Mutations in a nanobody against a toxin-binding antitoxin domain

The target was the Xre/MbcA/ParS-like toxin-binding domain of an antitoxin from Parazoarcus communis, or possibly one domain of a longer protein. The chosen site poses a mixed chemical problem. Acidic side chains are scattered across its helices and loops, serines and a histidine lie among them, and small greasy patches sit close by. A binder must therefore satisfy charged and polar groups while also covering nonpolar surface. The binder was a nanobody, a single antibody domain that makes contact mainly through three loops, CDR1 to CDR3. All structures and all effects on binding described here were computed by a prediction model; none was measured in a laboratory. Residues are numbered sequentially along each chain shown.

Target sequence: MCLRDTAAMKLTRRRAMDCETLPDFSRLSEDERASYIDELAHDVWSDSDAAVQYLTTPSKHFGGVSPVDISRSSDGASKVCIQLFRLYYGIFQ
Starting nanobody sequence: QVQLQESGGGLVQAGDSLRLSCAASGRISSSYAMGWFRQAPGKEREFVAGIRLSIGVTHYADFVKGRFTISRDNVKNTVYLQMNSLKPEDTAVYYCAAGDRRGRGTWDSGWDYWGQGTQVTVSS

In silico complex, binder last:
């Protein structure tokens, strides 16, 4: 059951993400992956400055690589997407 | 305020390439995007491509993927649209736009600043 339908709507006024619509990143190009993650981050964060800060900040969770940079690979995009999903549905700070 | 000036339009043959430029004057927020739209006579204006100025992430309309490439030069506050493999269907006035792009489905409307447009004509 997607958490989207219960509590996660508190994070943003934008359209709720649908967890069933996440793409198969292995079928996308590097640019298409980055584009998807960019739009997703801008859905999760309340303003563009916060979204950009998240996307460009190297993270130990990603081995010292920024979310936007790691998202160019299929595995990296999946990891970033999952983190954004958790933030969207589970964060209250 | 921000003013946008397009250049590089013209008449070309099908299969040719063309590079459009858009120079921005004034102050644009680093979190803004710049992009290209086109409008053929009698048709609605449609999104072509966009780029986020701070991070360089690009967004493309489905109909131009693989043929067009958007890029930026933040030092000159200029974006470019490289158009390859042009078709007669690409004939339109191309407009540069700038503004805050947030969330899915927002790339095709709601831009804050617009250029006057540059004509691209592709003959068969």
């Amino acid at each position: 059951m997607c958490l989207r339908d219960t509590a996660a709507m508190k994070l943003t006024r934008r359209r709720a993400m649908d967890c069933e619509t996440l793409p198969d990143f292995s079928r996308l190009s590097e640019d298409e992956r980055a584009s998807y993650i960019d739009e997703l981050a801008h859905d999760v964060w309340s303003d563009s400055d916060a979204a950009v800060q998240y996307l460009t900040t190297p993270s130990k969770h990603f081995g010292g690589v920024s979310p936007v940079d790691i998202s160019r690979s299929s595995d990296g995009a999946s990891k970033v997407c999952i983190q954004l999903f958790r933030l969207y549905y589970g964060i209250f700070q | 305020q921000v003013q946008l000036q397009e250049s590089g339009g013209g008449l070309v043959q099908a299969g040719d390439s063309l590079r459009l430029s858009c120079a921005a004057s004034g102050r644009i927020s680093s979190s803004y995007a710049m992009g290209w739209f086109r409008q053929a006579p009698g048709k609605e204006r449609e999104f072509v491509a966009g780029i986020r100025l701070s991070i360089g992430v690009t967004h493309y309309a489905d109909f131009v993927k693989g043929r067009f490439t958007i890029s930026r030069d933040n030092v000159k506050n200029t974006v470019y649209l490289q158009m390859n493999s042009l078709k007669p269907e690409d004939t339109a006035v191309y407009y540069c736009a700038a503004g805050d792009r947030r969330g899915r489905g927002t790339w095709d409307s709601g831009w804050d600043y617009w250029g006057q447009g540059t004509q691209v004509t592709v003959s068969s």

In the starting model, the nanobody's Arg52, in CDR2, formed a salt bridge with target Asp38 and also contacted target His42. Its neighbours Val57 and His59 lay against the helix around target Ala34 to Glu39. From CDR1, Ser31 reached target Ser48 and Asp49, while the CDR3 residues Asp100, Arg102 and Trp107 touched target Ser48, Ser46 and Glu39 respectively. Each round below changed one or two nanobody residues in the current lead.

The first round combined S54E in CDR2 with R102T in CDR3. The pair was predicted to strengthen binding and became the current lead. Glu54 lay against target Val52, which Ser54 had only just reached. Thr102 made no lasting contact, whereas Arg102 had hydrogen-bonded to the backbone of target Ser46 and lain against target Asp47. The gain may reflect the longer side chain at 54, but the two mutations were not separated.

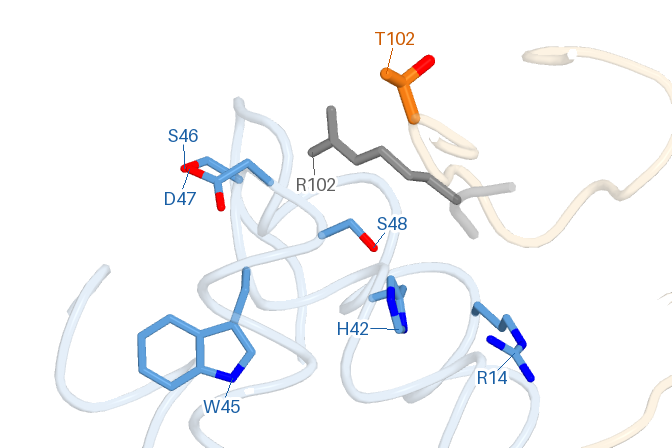
R102T in the nanobody, with the old side chain in gray, the new one in orange and target residues including His42, Ser46 and Asp47 in blue. Each close-up shows one of several predicted models, with close polar atoms joined by dashes; some don't hold up in repeat predictions, and the text doesn't count them.

Next came G103A, a small change in CDR3. It ranked worse, and the lead was kept. Gly103 had merely grazed target His42; Ala103 lay against that histidine and added a hydrogen bond between the two backbones. On contacts alone this looks like an improvement, so they do not explain the result.

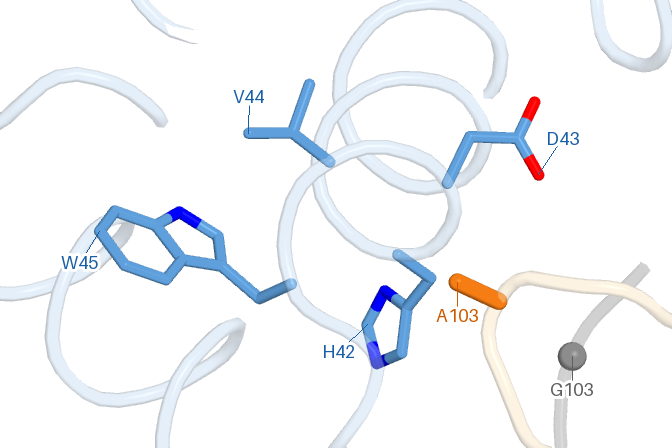
G103A in the nanobody, drawn with target residues His42, Asp43, Val44 and Trp45.

The third round replaced the CDR2 arginine with an aromatic residue, R52F. Predicted binding was weakened strongly, so the lead stood. Arg52 had held a salt bridge with target Asp38 and rested against target His42. With Phe52 the model gave no placement that could be trusted. A likely reason is that phenylalanine has no charge to offer the aspartate.

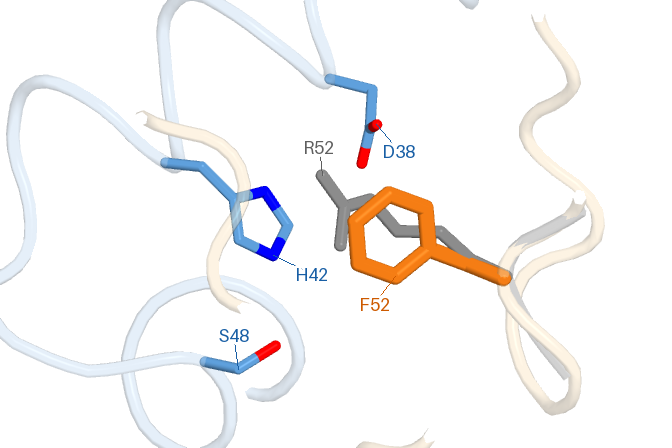
The R52F variant laid onto the earlier design's pose, with target residues Asp38, His42 and Ser48.

R104E then reversed a charge in CDR3. The variant ranked worse and was not carried forward. Arg104 had come only lightly into contact with target Asp43, and the position of Glu104 could not be predicted with confidence. Placing a negative side chain near an aspartate probably introduced repulsion.

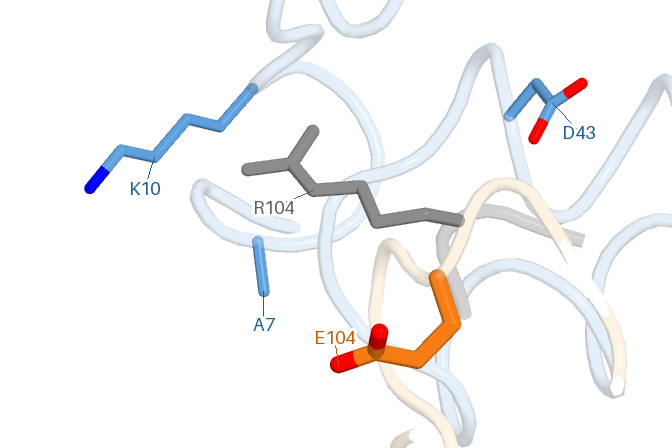
R104E in the nanobody, drawn with target residues Ala7, Lys10 and Asp43.

The following round returned to CDR2 with R52K, which preserves the positive charge. It was nevertheless predicted to weaken binding by a large margin, and the lead did not change. The contacts of Arg52 with target Asp38 and His42 were not reliably replaced, as the complex lost its confident placement. Positive charge alone therefore appears insufficient here.

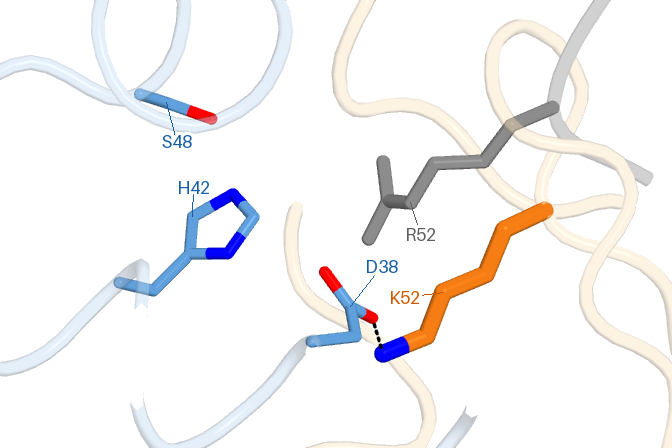
R52K in the nanobody, drawn with target residues Asp38, His42 and Ser48.

R52Y tried an aromatic side chain with a hydroxyl group at the same CDR2 position. This ranked far worse, leaving the lead in place. Again the salt bridge to target Asp38 had no dependable substitute, and the model was unsure where the nanobody sat. Tyrosine can form hydrogen bonds but is normally uncharged, which may be why it could not stand in for arginine.

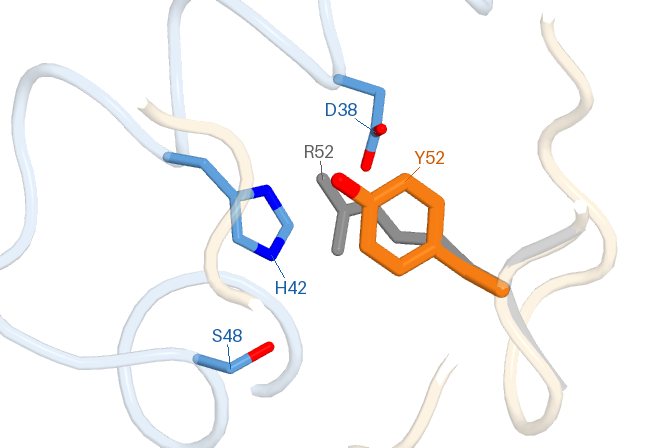
The R52Y variant laid onto the earlier design's pose, with target residues Asp38, His42 and Ser48.

In CDR1, S31D exchanged a small neutral side chain for an acidic one. Binding was predicted to be much weaker, and the mutation was dropped. Ser31 had nestled against target Ser48 and Asp49 and hydrogen-bonded to Asp49. No reliable arrangement was found for Asp31. Two aspartates facing each other would be expected to repel, which fits the loss.

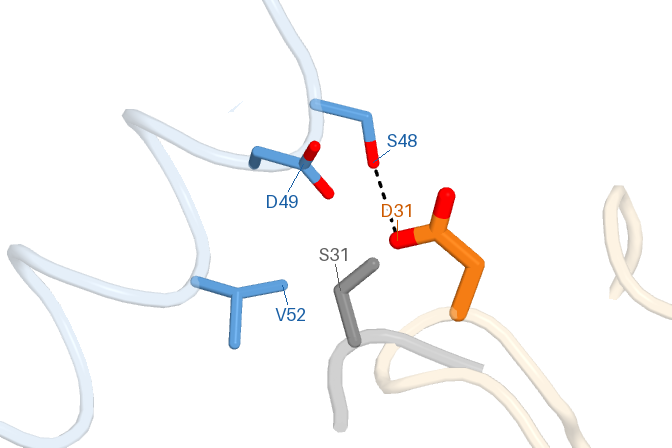
S31D in the nanobody, drawn with target residues Ser48, Asp49 and Val52.

R101G removed a whole side chain from CDR3. The variant ranked better and became the current lead. Arg101 had made only marginal contact with target His42 and Ser48, and Gly101 made none that lasted. The nanobody's pose shifted, however: its Ser31 now met target Val52, Asp100 met target Ser48, and Thr102 met target His42, while His59 gave up a hydrogen bond to target Glu39. The improvement may come from this resettling, since the glycine itself contributed no contact.

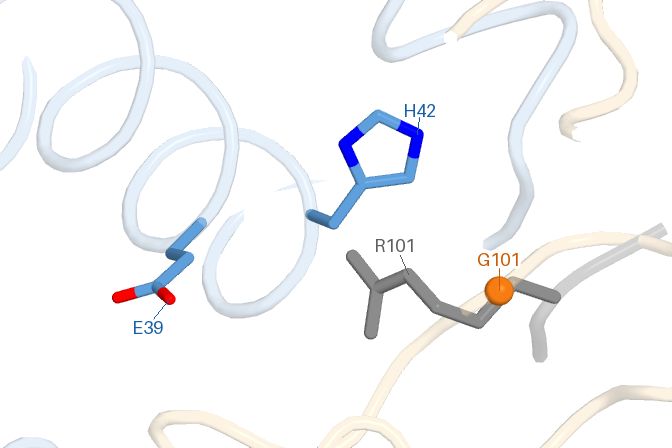
R101G in the nanobody, drawn with target residues Glu39 and His42.

With Gly101 in place, T102R put arginine back at the neighbouring CDR3 position. This was predicted to strengthen binding and was carried forward. Thr102 had lain against target His42; the side chain of Arg102 instead hydrogen-bonded to the backbone of target His42, Trp45 and Ser46. The longer, polar side chain probably accounts for the wider reach.

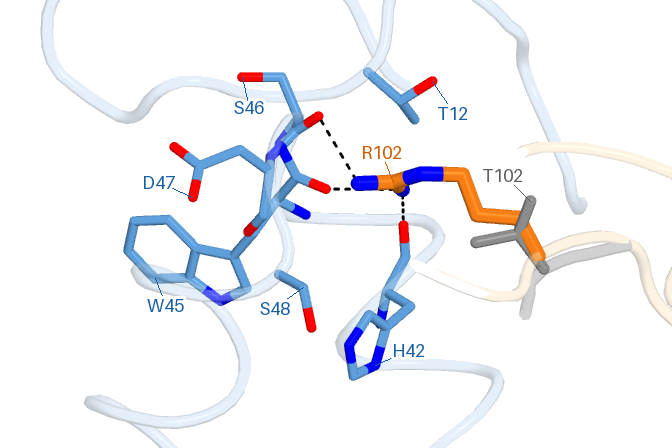
T102R in the nanobody, drawn with target residues including His42, Trp45 and Ser46.

R52E/D100E changed CDR2 and CDR3 together. The double mutant ranked far worse, so the lead was retained. Arg52 had bridged to target Asp38, hydrogen-bonded to target His42 and touched target Val52, while Asp100 had lain against target Ser48. Neither replacement could be placed with confidence. Glu52 would probably repel target Asp38, but the share due to D100E cannot be told apart.

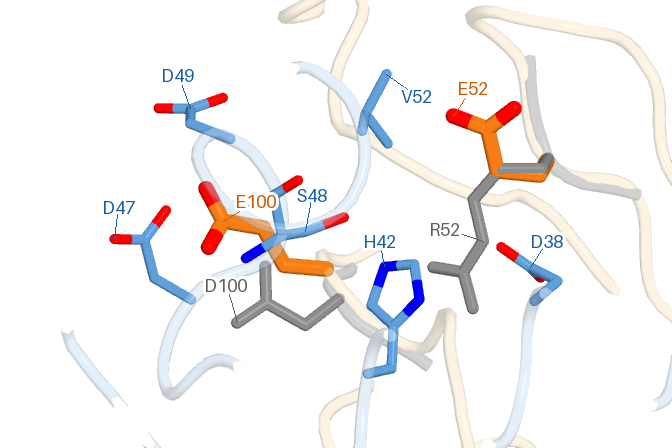
The R52E/D100E variant laid onto the earlier design's pose, with target residues including Asp38, His42 and Ser48.

V57T/R102L joined a CDR2 mutation to one in CDR3. Together they were predicted to weaken binding severely, and neither was kept. Thr57 still touched target Ala34 and Asp38 and gained a hydrogen bond to Asp38, though contact with target Ser35 was lost. Leu102 only skimmed target Glu39, and all of Arg102's hydrogen bonds to the target backbone were gone. That loss is a plausible cause, although this round did not isolate it.

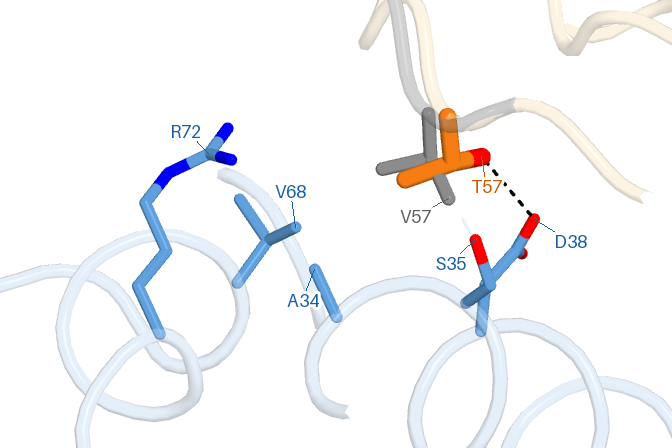
V57T in the nanobody, drawn with target residues including Ala34, Ser35 and Asp38.

V57P/R102K altered the same two positions. It too ranked far worse, and the lead was unchanged. Val57 had been seated against target Ala34, Ser35 and Asp38, and Arg102 had held the backbone of target His42, Trp45 and Ser46. The model offered no firm position for either new residue. Lysine keeps the charge of arginine but has fewer hydrogen-bonding groups; whether that or the proline mattered more is unknown.

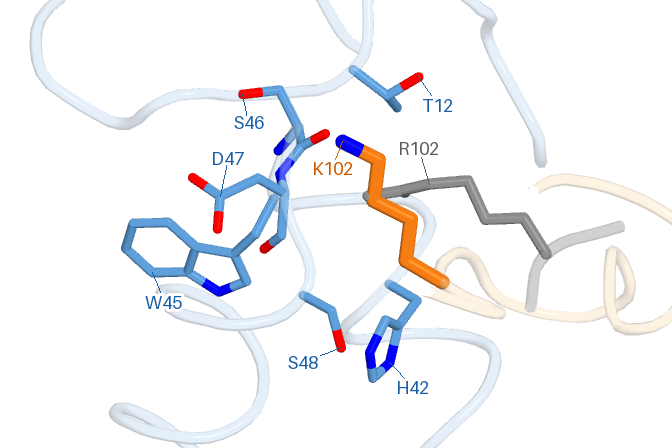
The R102K mutation laid onto the earlier design's pose, with target residues including His42, Trp45 and Ser46.

D100L/R102N placed both mutations in CDR3. Predicted binding fell sharply, and the pair was set aside. Leu100 kept its contact with target Ser48, but Asn102 held nothing steadily. Elsewhere, nanobody Ser29 lost a hydrogen bond to target Asp49, and Ser31 and Trp107 moved off target Val52 and Glu39. Asparagine is polar but shorter than arginine, which may explain the missing backbone contacts; the part played by Leu100 stays open.

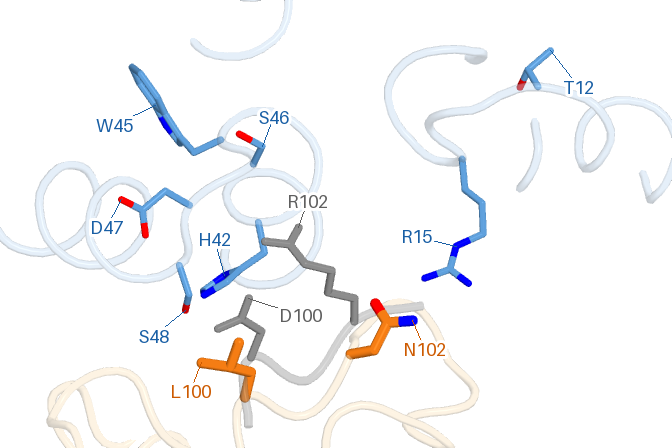
R102N and D100L in the nanobody, drawn with target residues including His42, Trp45, Ser46 and Ser48.

R102L was then made alone in CDR3. It ranked far worse, and Arg102 stayed in the lead. Leu102 made no steady contact where arginine had hydrogen-bonded to the backbone of target His42, Trp45 and Ser46. A new hydrogen bond from nanobody His59 to target Glu39 did not compensate. Leucine's nonpolar side chain cannot hydrogen-bond, so this single change supports a real role for Arg102 in the model.

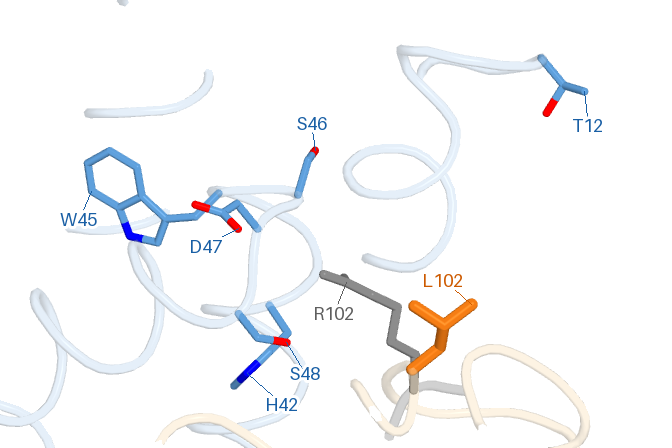
R102L in the nanobody, drawn with target residues including His42, Trp45 and Ser46.

I55Y exchanged an aliphatic CDR2 side chain for an aromatic one. The mutation was predicted to strengthen binding and gave a new current lead. Ile55 had touched only target Val68. Tyr55 covered target Asp38, Val52, Leu55, Thr56 and Val68, and hydrogen-bonded to Asp38 and His42. Some contacts were given up: Ser29 to target Asp49, Ser31 to target Ser48, and the hydrogen bond from Arg52 to target His42. Tyrosine's larger ring and polar hydroxyl probably suit this mixed surface.

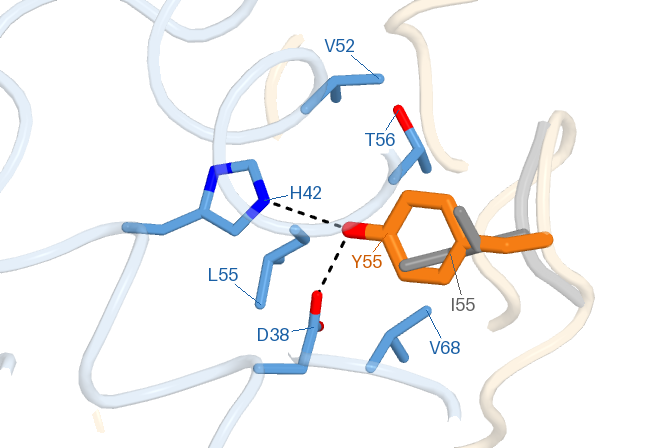
I55Y in the nanobody, drawn with target residues Asp38, His42, Val52, Leu55, Thr56 and Val68.

V57L/D100L brought leucine into both CDR2 and CDR3. The combination ranked far worse and was rejected. Leu57 still touched target Ala34 and Asp38 but not Ser35, and Leu100 remained against target Ser48. Nanobody Ser31 lost target Val52, while His59 gained a hydrogen bond to target Glu39. These modest shifts do not account for so large a drop, nor do they show which leucine was responsible.

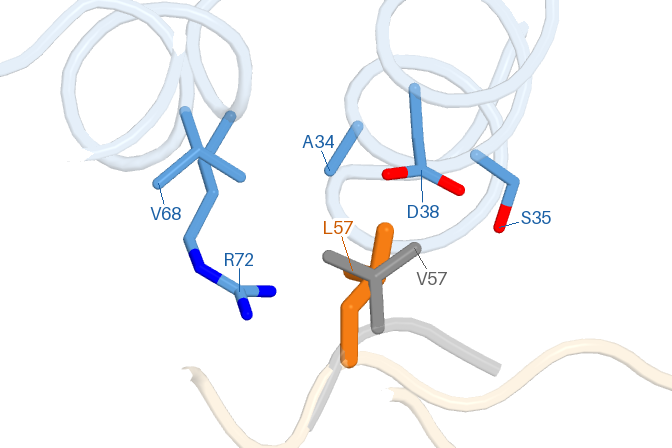
V57L in the nanobody, drawn with target residues including Ala34, Ser35 and Asp38.

The best design overall was therefore the lead set by I55Y. It differed from the start by S54E, I55Y and R101G, with arginine restored at 102. It was predicted to bind far better than the starting nanobody, with a confidently modelled interface.

Final nanobody sequence: QVQLQESGGGLVQAGDSLRLSCAASGRISSSYAMGWFRQAPGKEREFVAGIRLEYGVTHYADFVKGRFTISRDNVKNTVYLQMNSLKPEDTAVYYCAAGDGRGRGTWDSGWDYWGQGTQVTVSS

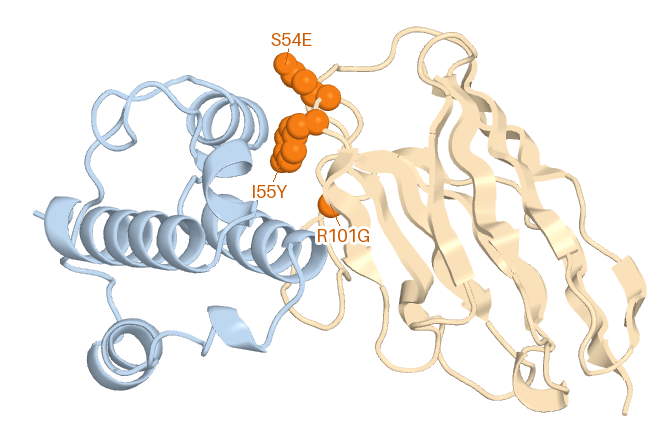
The whole final complex, with the target in pale blue, the nanobody in pale orange and the side chains that differ from the start as orange spheres.

For this target, the predictions favor a nanobody built around two arginines and a tyrosine. Position 52 needs arginine, facing target Asp38 and His42: phenylalanine, tyrosine and lysine each failed alone, and glutamate failed alongside D100E. Position 102 also favors arginine, to hold the backbone of target His42, Trp45 and Ser46. Leucine failed there alone; the early gain with threonine came with S54E and before Gly101, so it does not show that threonine is better. Position 55 favors tyrosine, which combines nonpolar cover over target Val52, Leu55 and Val68 with hydrogen bonds to Asp38 and His42.

Around these, a small neutral serine suits position 31 beside target Asp49, and a basic residue suits position 104, where the final model paired Arg104 with target Glu20 and Asp43. Glycine was preferred at 101 and 103, though contacts explain neither preference directly. Val57 and Asp100 are best left alone for now, as their replacements failed only in combinations. The benefit of Glu54 is likewise unproven by itself. Above all, the predictions advise against placing new acidic groups opposite target Asp38, Asp43 or Asp49, and against trading Arg102's hydrogen bonds for a greasy side chain.